User: The target is a bacterial cupin type-2 domain-containing protein.

Target sequence: MEIIKMDQLKGTERWEGITVKKILKNEDTQVMNLVLQPGDKVPEHSVPVNVFFYIVEGKGTLRIGDEKKVVEAKDIIPCTPNTKMSLQADQGEKFVVLNIKTPSL

Starting nanobody, numbered sequentially along the chain: EVQLQASGGGLVQAGGSLRLSCAASRSLSFPLSTGWYRQAPGKQRELVASIRGSGTRNYPDSVKGRFAISRDNAENTVYLQMNSLKPEDTAVYYCNTRVDYFDDFWGQGTQVTVSS

Computed backbone of the complex, before any changes:
Amino acid sequence: MEIIKMDQLKGTERWEGITVKKILKNEDTQVMNLVLQPGDKVPEHSVPVNVFFYIVEGKGTLRIGDEKKVVEAKDIIPCTPNTKMSLQADQGEKFVVLNIKTPSL
Amino acid sequence: EVQLQASGGGLVQAGGSLRLSCAASRSLSFPLSTGWYRQAPGKQRELVASIRGSGTRNYPDSVKGRFAISRDNAENTVYLQMNSLKPEDTAVYYCNTRVDYFDDFWGQGTQVTVSS
């Protein structure tokens, strides 16, 4: 049985202080951990597969299509294929999320 | 799987023009950005143009005013128009699409050689 410990992964800085950790990837499932510092933003984008987010830590705002909501730890947010999405960490809080794609890109 | 095909390189005299194409094998929806990079022998790969999903374009000073990036969403293709080419523009040119902060895809390089 393999156990992947997110806090033991280094990750790669991808954009303006945002760290990405590759958790797992196979044909059916892609899981990434995204670590946003307070106030960091992932700009609007979409992917051609199903996505959901799981909020690991902190508080932030997700925009999914035309809806914008504040989300917090333990929230699960689905996003259907080709729907635009964006994320922003709250000003005073680190914001840690999982991004799950099915199938993988 | 997504594949990017870069094409349009070649040999051109200084002052000439070339147009590079980067075609994706399937639609990538609305990616964070698509860009062109170049790498000359013994140099590090450098960005020469990018376009965000919003349409915002970015160029380093070395090519600003000479290079223009554009996107054709219907054909899943991004272009780089290179004008007023100089010998120092000689390099292998690569395209990259950043679908989101987690995933990006690279094309194979296309050689651009500018003779004096």

Reply: All structures and outcomes here are computed predictions, not laboratory measurements.

User: What happens with L32Q in the binder's CDR1, plus Y101I and D103W in CDR3?

Reply: This variant is expected to hurt greatly, so the starting design stays as the baseline. There, binder L32 rests against target P43 and H45, while Y101 touches target V42 and hydrogen-bonds through its backbone to R14. Binder D103 engages target Q30, K101 and L105. The variant cannot be placed reliably, leaving its contacts and each mutation's role unknown.

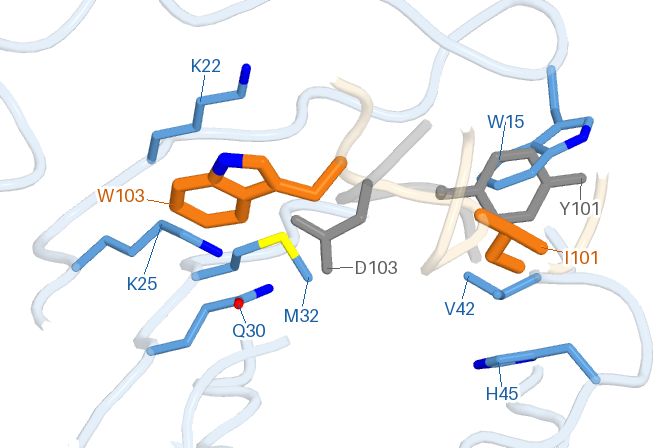
Y101I and D103W, with old side chains gray, new ones orange, and target residues including Q30 and V42 blue. These views use one predicted model apiece and draw its polar contacts as dashes; the text counts only contacts that most of the models share.

User: What about D103N alone?

Reply: It is expected to help, and N103 enters the baseline. The amide keeps the hydrogen bond to target Q30 and the contact with L105, but gives up the salt bridge to K101. Binder V99 also loses its contact with target L105. A neutral side chain seems to suit this site, perhaps because it sheds water more easily, though the contacts alone don't explain the gain.

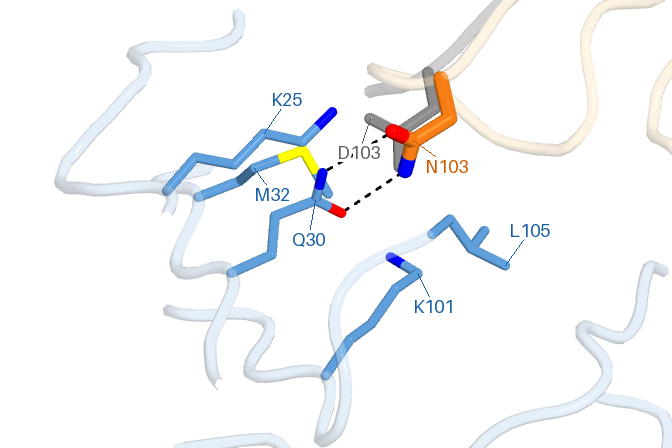
D103N with target Q30, K101 and L105.

User: How do L28F and L32E in CDR1 fare with D104E in CDR3?

Reply: Together they are expected to hurt, so they are dropped. Binder F28 lies against target P48, which leucine only grazes. Binder E32 gains a salt bridge to target R14 and still meets W15, but loses leucine's contacts with P43 and H45. Meanwhile, D104E removes an existing bridge to target R14. The new charge pair may not repay these losses.

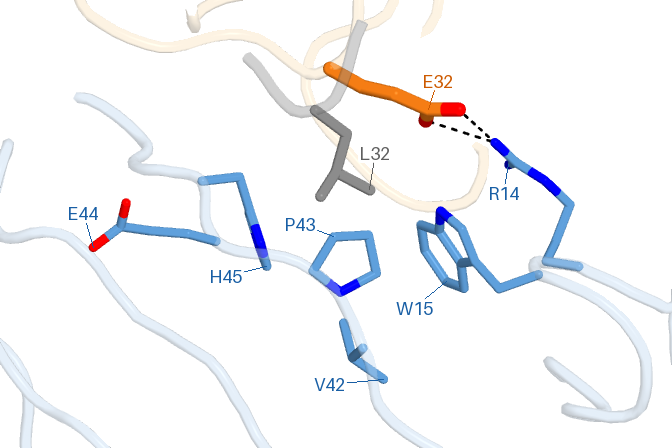
L32E with target R14, W15, P43 and H45.

User: And S27L in CDR1 with R98E and N103Q in CDR3?

Reply: That combination is expected to hurt badly, and the baseline stands. Binder position 27 only skims the target either way. R98E trades a hydrogen bond to target R14's backbone and contact with W15 for a salt bridge to R14. Binder Q103 adds a hydrogen bond to target K25. These look reasonable, but elsewhere binder S29 loses packing against target S46 and V47, as does binder R52 against target W15, which may contribute.

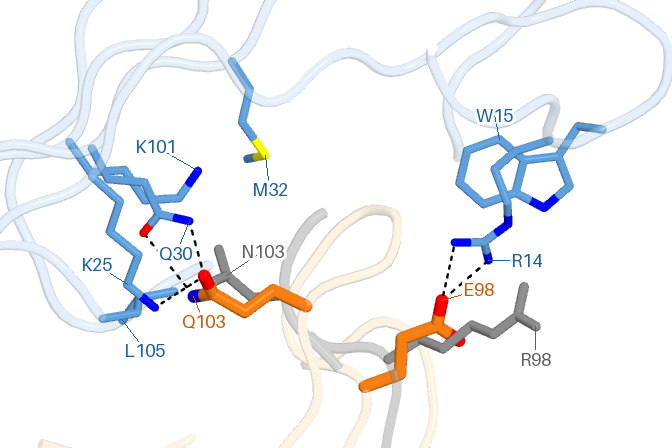
N103Q and R98E with target R14, W15, K25 and Q30.

User: What do G53S in CDR2 and R98E and F102W in CDR3 do?

Reply: They are expected to help, and all three join the baseline. Binder S53 hydrogen-bonds to target E44's backbone, where glycine has no steady contact. Binder E98 again pairs with target R14, replacing a like charge with an opposite one. The larger ring of binder W102 keeps target K22, Q30 and M32, leaves V20 and R14, and reaches L24 and K25. Binder D100 gains contacts too, while Y101 loses some. No single mutation can take the credit, and R98E now appears in both a losing and a winning set.

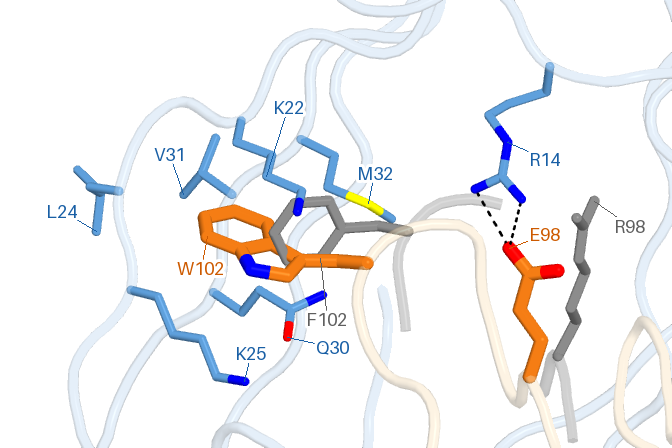
F102W and R98E with target R14, K22, L24, K25 and M32.

User: What about S54D in CDR2?

Reply: It is expected to make little difference, so S54 stays. Neither residue touches the target steadily, so the added charge presumably has no partner.

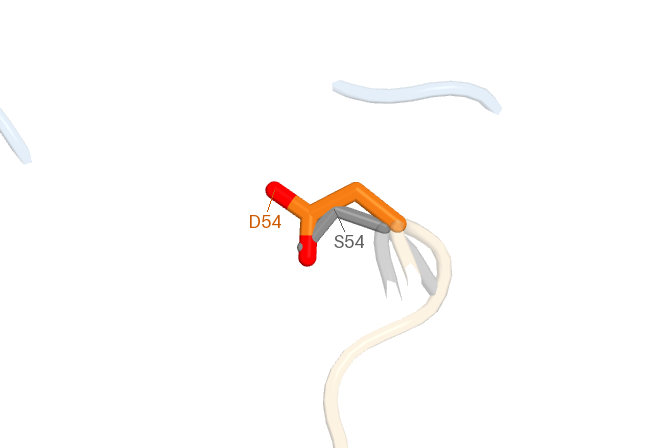
S54D, with no target residue close enough to draw.

User: How about S29W and F30N in CDR1, with S53Y?

Reply: These are expected to hurt substantially and are not kept. S29W exchanges hydrogen bonds to target S46 and N82 for contact with P48. F30N preserves the backbone bonds to target S46 and contact with H45, but loses the ring's contacts with E44 and K84. Binder Y53 still hydrogen-bonds to target E44. A poorer CDR1 fit is a plausible cause.

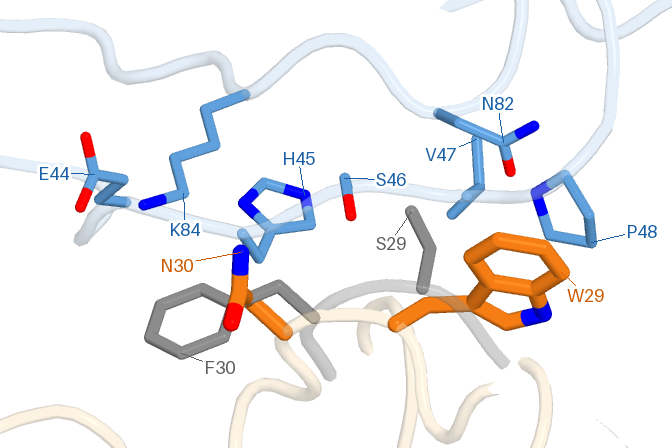
F30N and S29W with target E44, S46, P48 and K84.

User: What follows from L28V and F30W in CDR1, plus R52A in CDR2?

Reply: The variant is expected to hurt severely, leaving the baseline unchanged. Binder L28 is peripheral, but F30 sits against target E44, H45 and K84, and binder R52 lies on target W15. Tryptophan might crowd the former site and alanine vacate the latter, but there is no trustworthy pose to check.

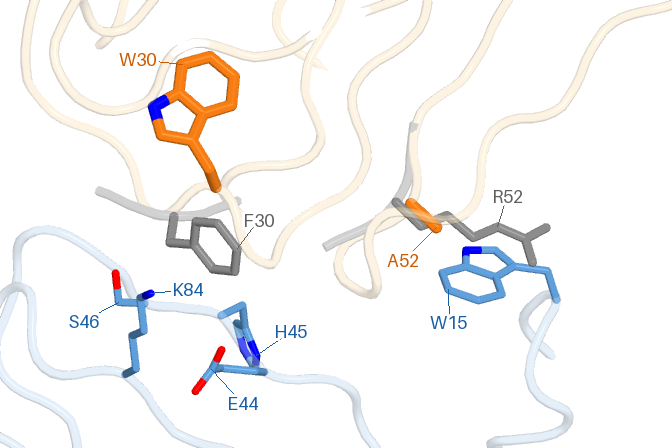
F30W and R52A laid onto the baseline pose, with target W15, E44, H45 and K84.

User: And L32V with V99N and Y101N in CDR3?

Reply: They are expected to hurt greatly and are discarded. In the baseline, binder L32 meets target P43 and H45, and binder V99 meets target V47 and L105. Binder Y101 nestles among target R14, E16, V20 and V42. Small polar asparagines probably replace such packing poorly, although the variant's placement is too uncertain to tell.

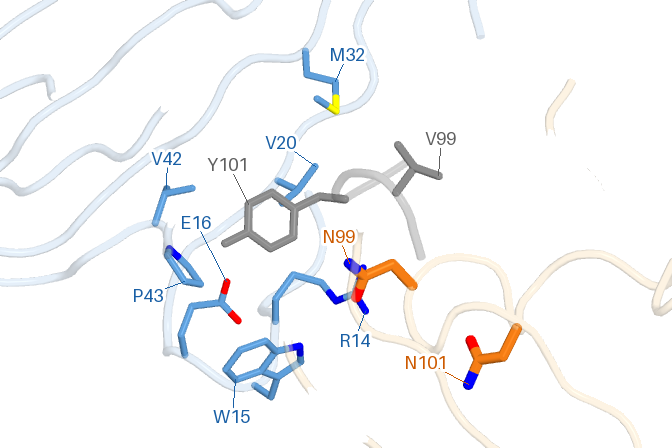
Y101N and V99N laid onto the baseline pose, with target R14, E16, V20 and V42.

User: What about P31A in CDR1 with E98L and N103D?

Reply: This set is expected to hurt a great deal, so the baseline holds. Binder P31 only brushes target H45 and S46, though it may stiffen the loop. E98L removes the charge that pairs with target R14, and N103D restores the less favored aspartate beside target Q30. No dependable pose emerges to separate these possibilities.

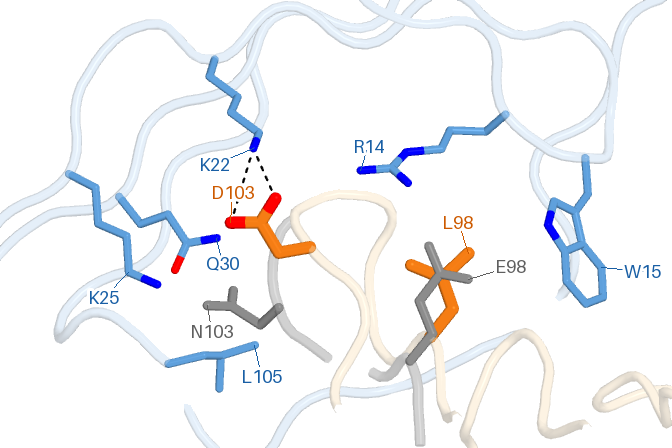
N103D and E98L with target R14, K25, Q30 and L105.

User: How do R52T and N58Y in CDR2 fare with V99L?

Reply: They are expected to help, and this variant becomes the baseline. Binder T52 keeps arginine's contact with target W15 and adds P43. Binder Y58 and T56 now reach target W15 as well. In contrast, V99L loosens contact with target V47 and L105, and binder S29 loses its hold on target S46 and V47. Gathering CDR2 around the target's tryptophan may outweigh those losses.

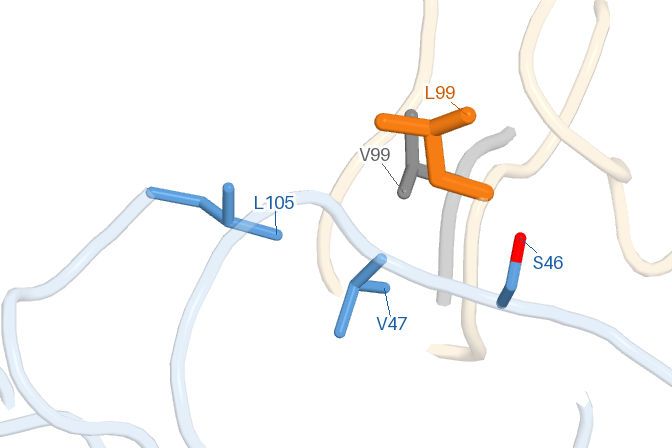
V99L with target S46, V47 and L105.

User: What happens with L32A, S53R and N103F, one in each CDR?

Reply: The trio is expected to hurt badly and is set aside. L32A shortens the side chain touching target P43 and H45, S53R puts bulk and charge where serine bonds to target E44, and N103F removes the amide suited to target Q30. Any could matter, since the new arrangement is unresolved.

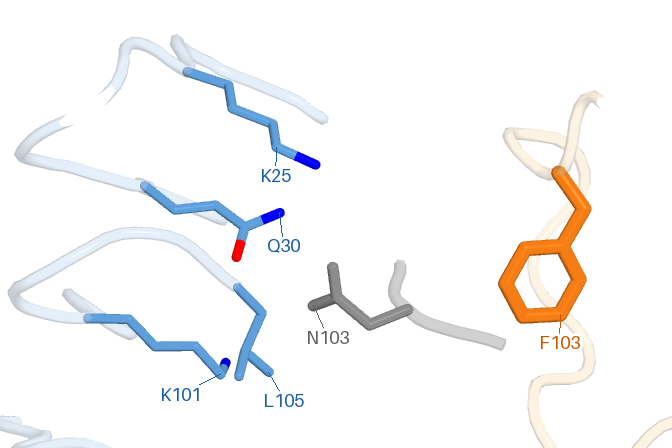
N103F laid onto the baseline pose, with target K25, Q30 and L105.

User: What about Y58W, L99I and Y101F?

Reply: Although conservative, these are expected to hurt greatly, and none is kept. Y58W loses target W15, as does binder T56, and binder D100 loses target M32. Binder position 99 remains marginal. Y101F keeps most of its packing, exchanging target I18 for W15. The disturbed CDR2 cluster may be responsible, but the missing tyrosine hydroxyl at 101 cannot be excluded.

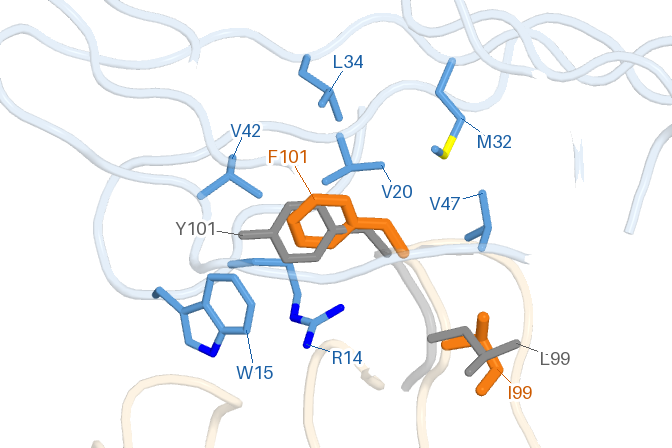
Y101F and L99I with target R14, W15, V20, L34 and V47.

User: And R26N in CDR1?

Reply: Essentially no change is expected, and R26 remains. Neither side chain has a lasting target contact, which fits a position outside the interface.

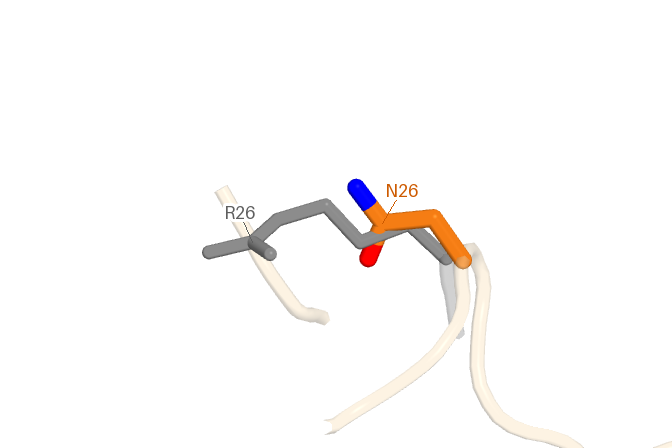
R26N, with no target residue near enough to show.

User: What does Y58N do alone?

Reply: This reversion is expected to hurt, so the baseline keeps Y58. Asparagine still touches target W15, but binder T52 and T56 no longer do. The mutation isolates tyrosine's value and suggests that its ring helps hold the whole cluster together.

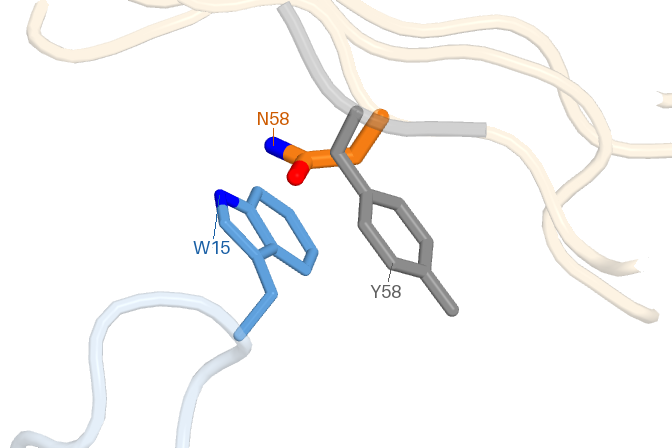
Y58N with target W15.

User: How about L32F, S54L and Y58M?

Reply: They are expected to hurt severely and are not carried forward. The binder shifts, with its L54 now against target E44, H45 and K84, the patch that binder F30 otherwise covers. Binder F30 loses target E44, H45 and a backbone bond to S46. L32F loses steady contact altogether, and Y58M leaves target W15 for E16 and P43. The new contacts seem to displace better ones.

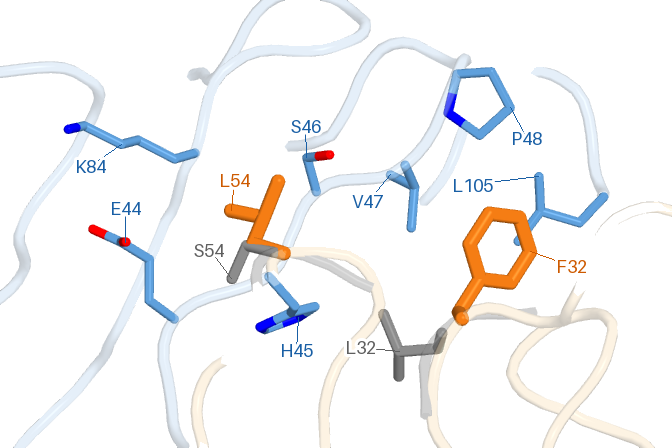
L32F and S54L, with the old binder laid onto the new pose beside target E44, H45, S46 and K84.

User: Which design comes out best?

Reply: The baseline carrying R52T, G53S, N58Y, R98E, V99L, F102W and D103N. Together these are expected to help greatly relative to the start, and the interface is predicted with confidence.

Final sequence: EVQLQASGGGLVQAGGSLRLSCAASRSLSFPLSTGWYRQAPGKQRELVASITSSGTRYYPDSVKGRFAISRDNAENTVYLQMNSLKPEDTAVYYCNTELDYWNDFWGQGTQVTVSS

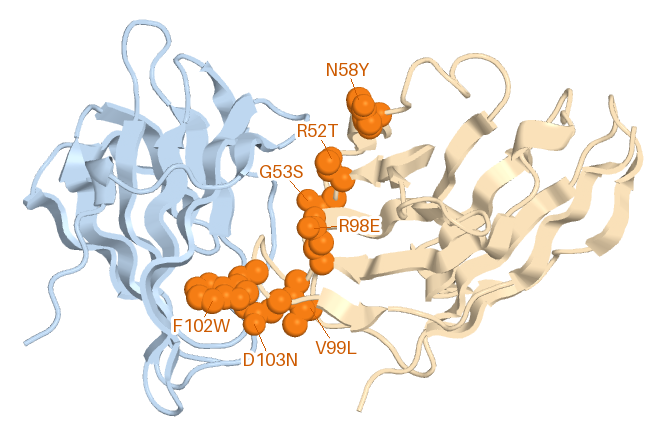
The whole final complex, with the target pale blue, the binder pale orange, and side chains that differ from the start as orange spheres.

User: What does this target want from a binder?

Reply: In CDR1, the predictions favor F30, with its ring against target E44, H45 and K84 and its backbone bonded to S46, plus a medium-sized hydrophobic L32 on target P43 and H45. In CDR2, they favor an aromatic Y58 with T52 and T56 around target W15, and a small polar S53 at target E44's backbone.

In CDR3, they favor aromatic rings: Y101 on the target's hydrophobic I18, V20, L34 and V42, and binder W102 across target K22, L24, K25 and M32. The binder's acidic E98 and D100 complement target R14 and K101, while its neutral N103 bonds to target Q30. Only N103 and Y58 are supported by single mutations, so the other preferences are inferred from contacts and combinations.

The predictions disfavor shrinking binder Y58 to asparagine, along with combinations that replace its F30, L32 or Y101 or enlarge position 103. They offer little reason to change charges away from the interface, or to add contacts at the cost of those already holding the loops in place.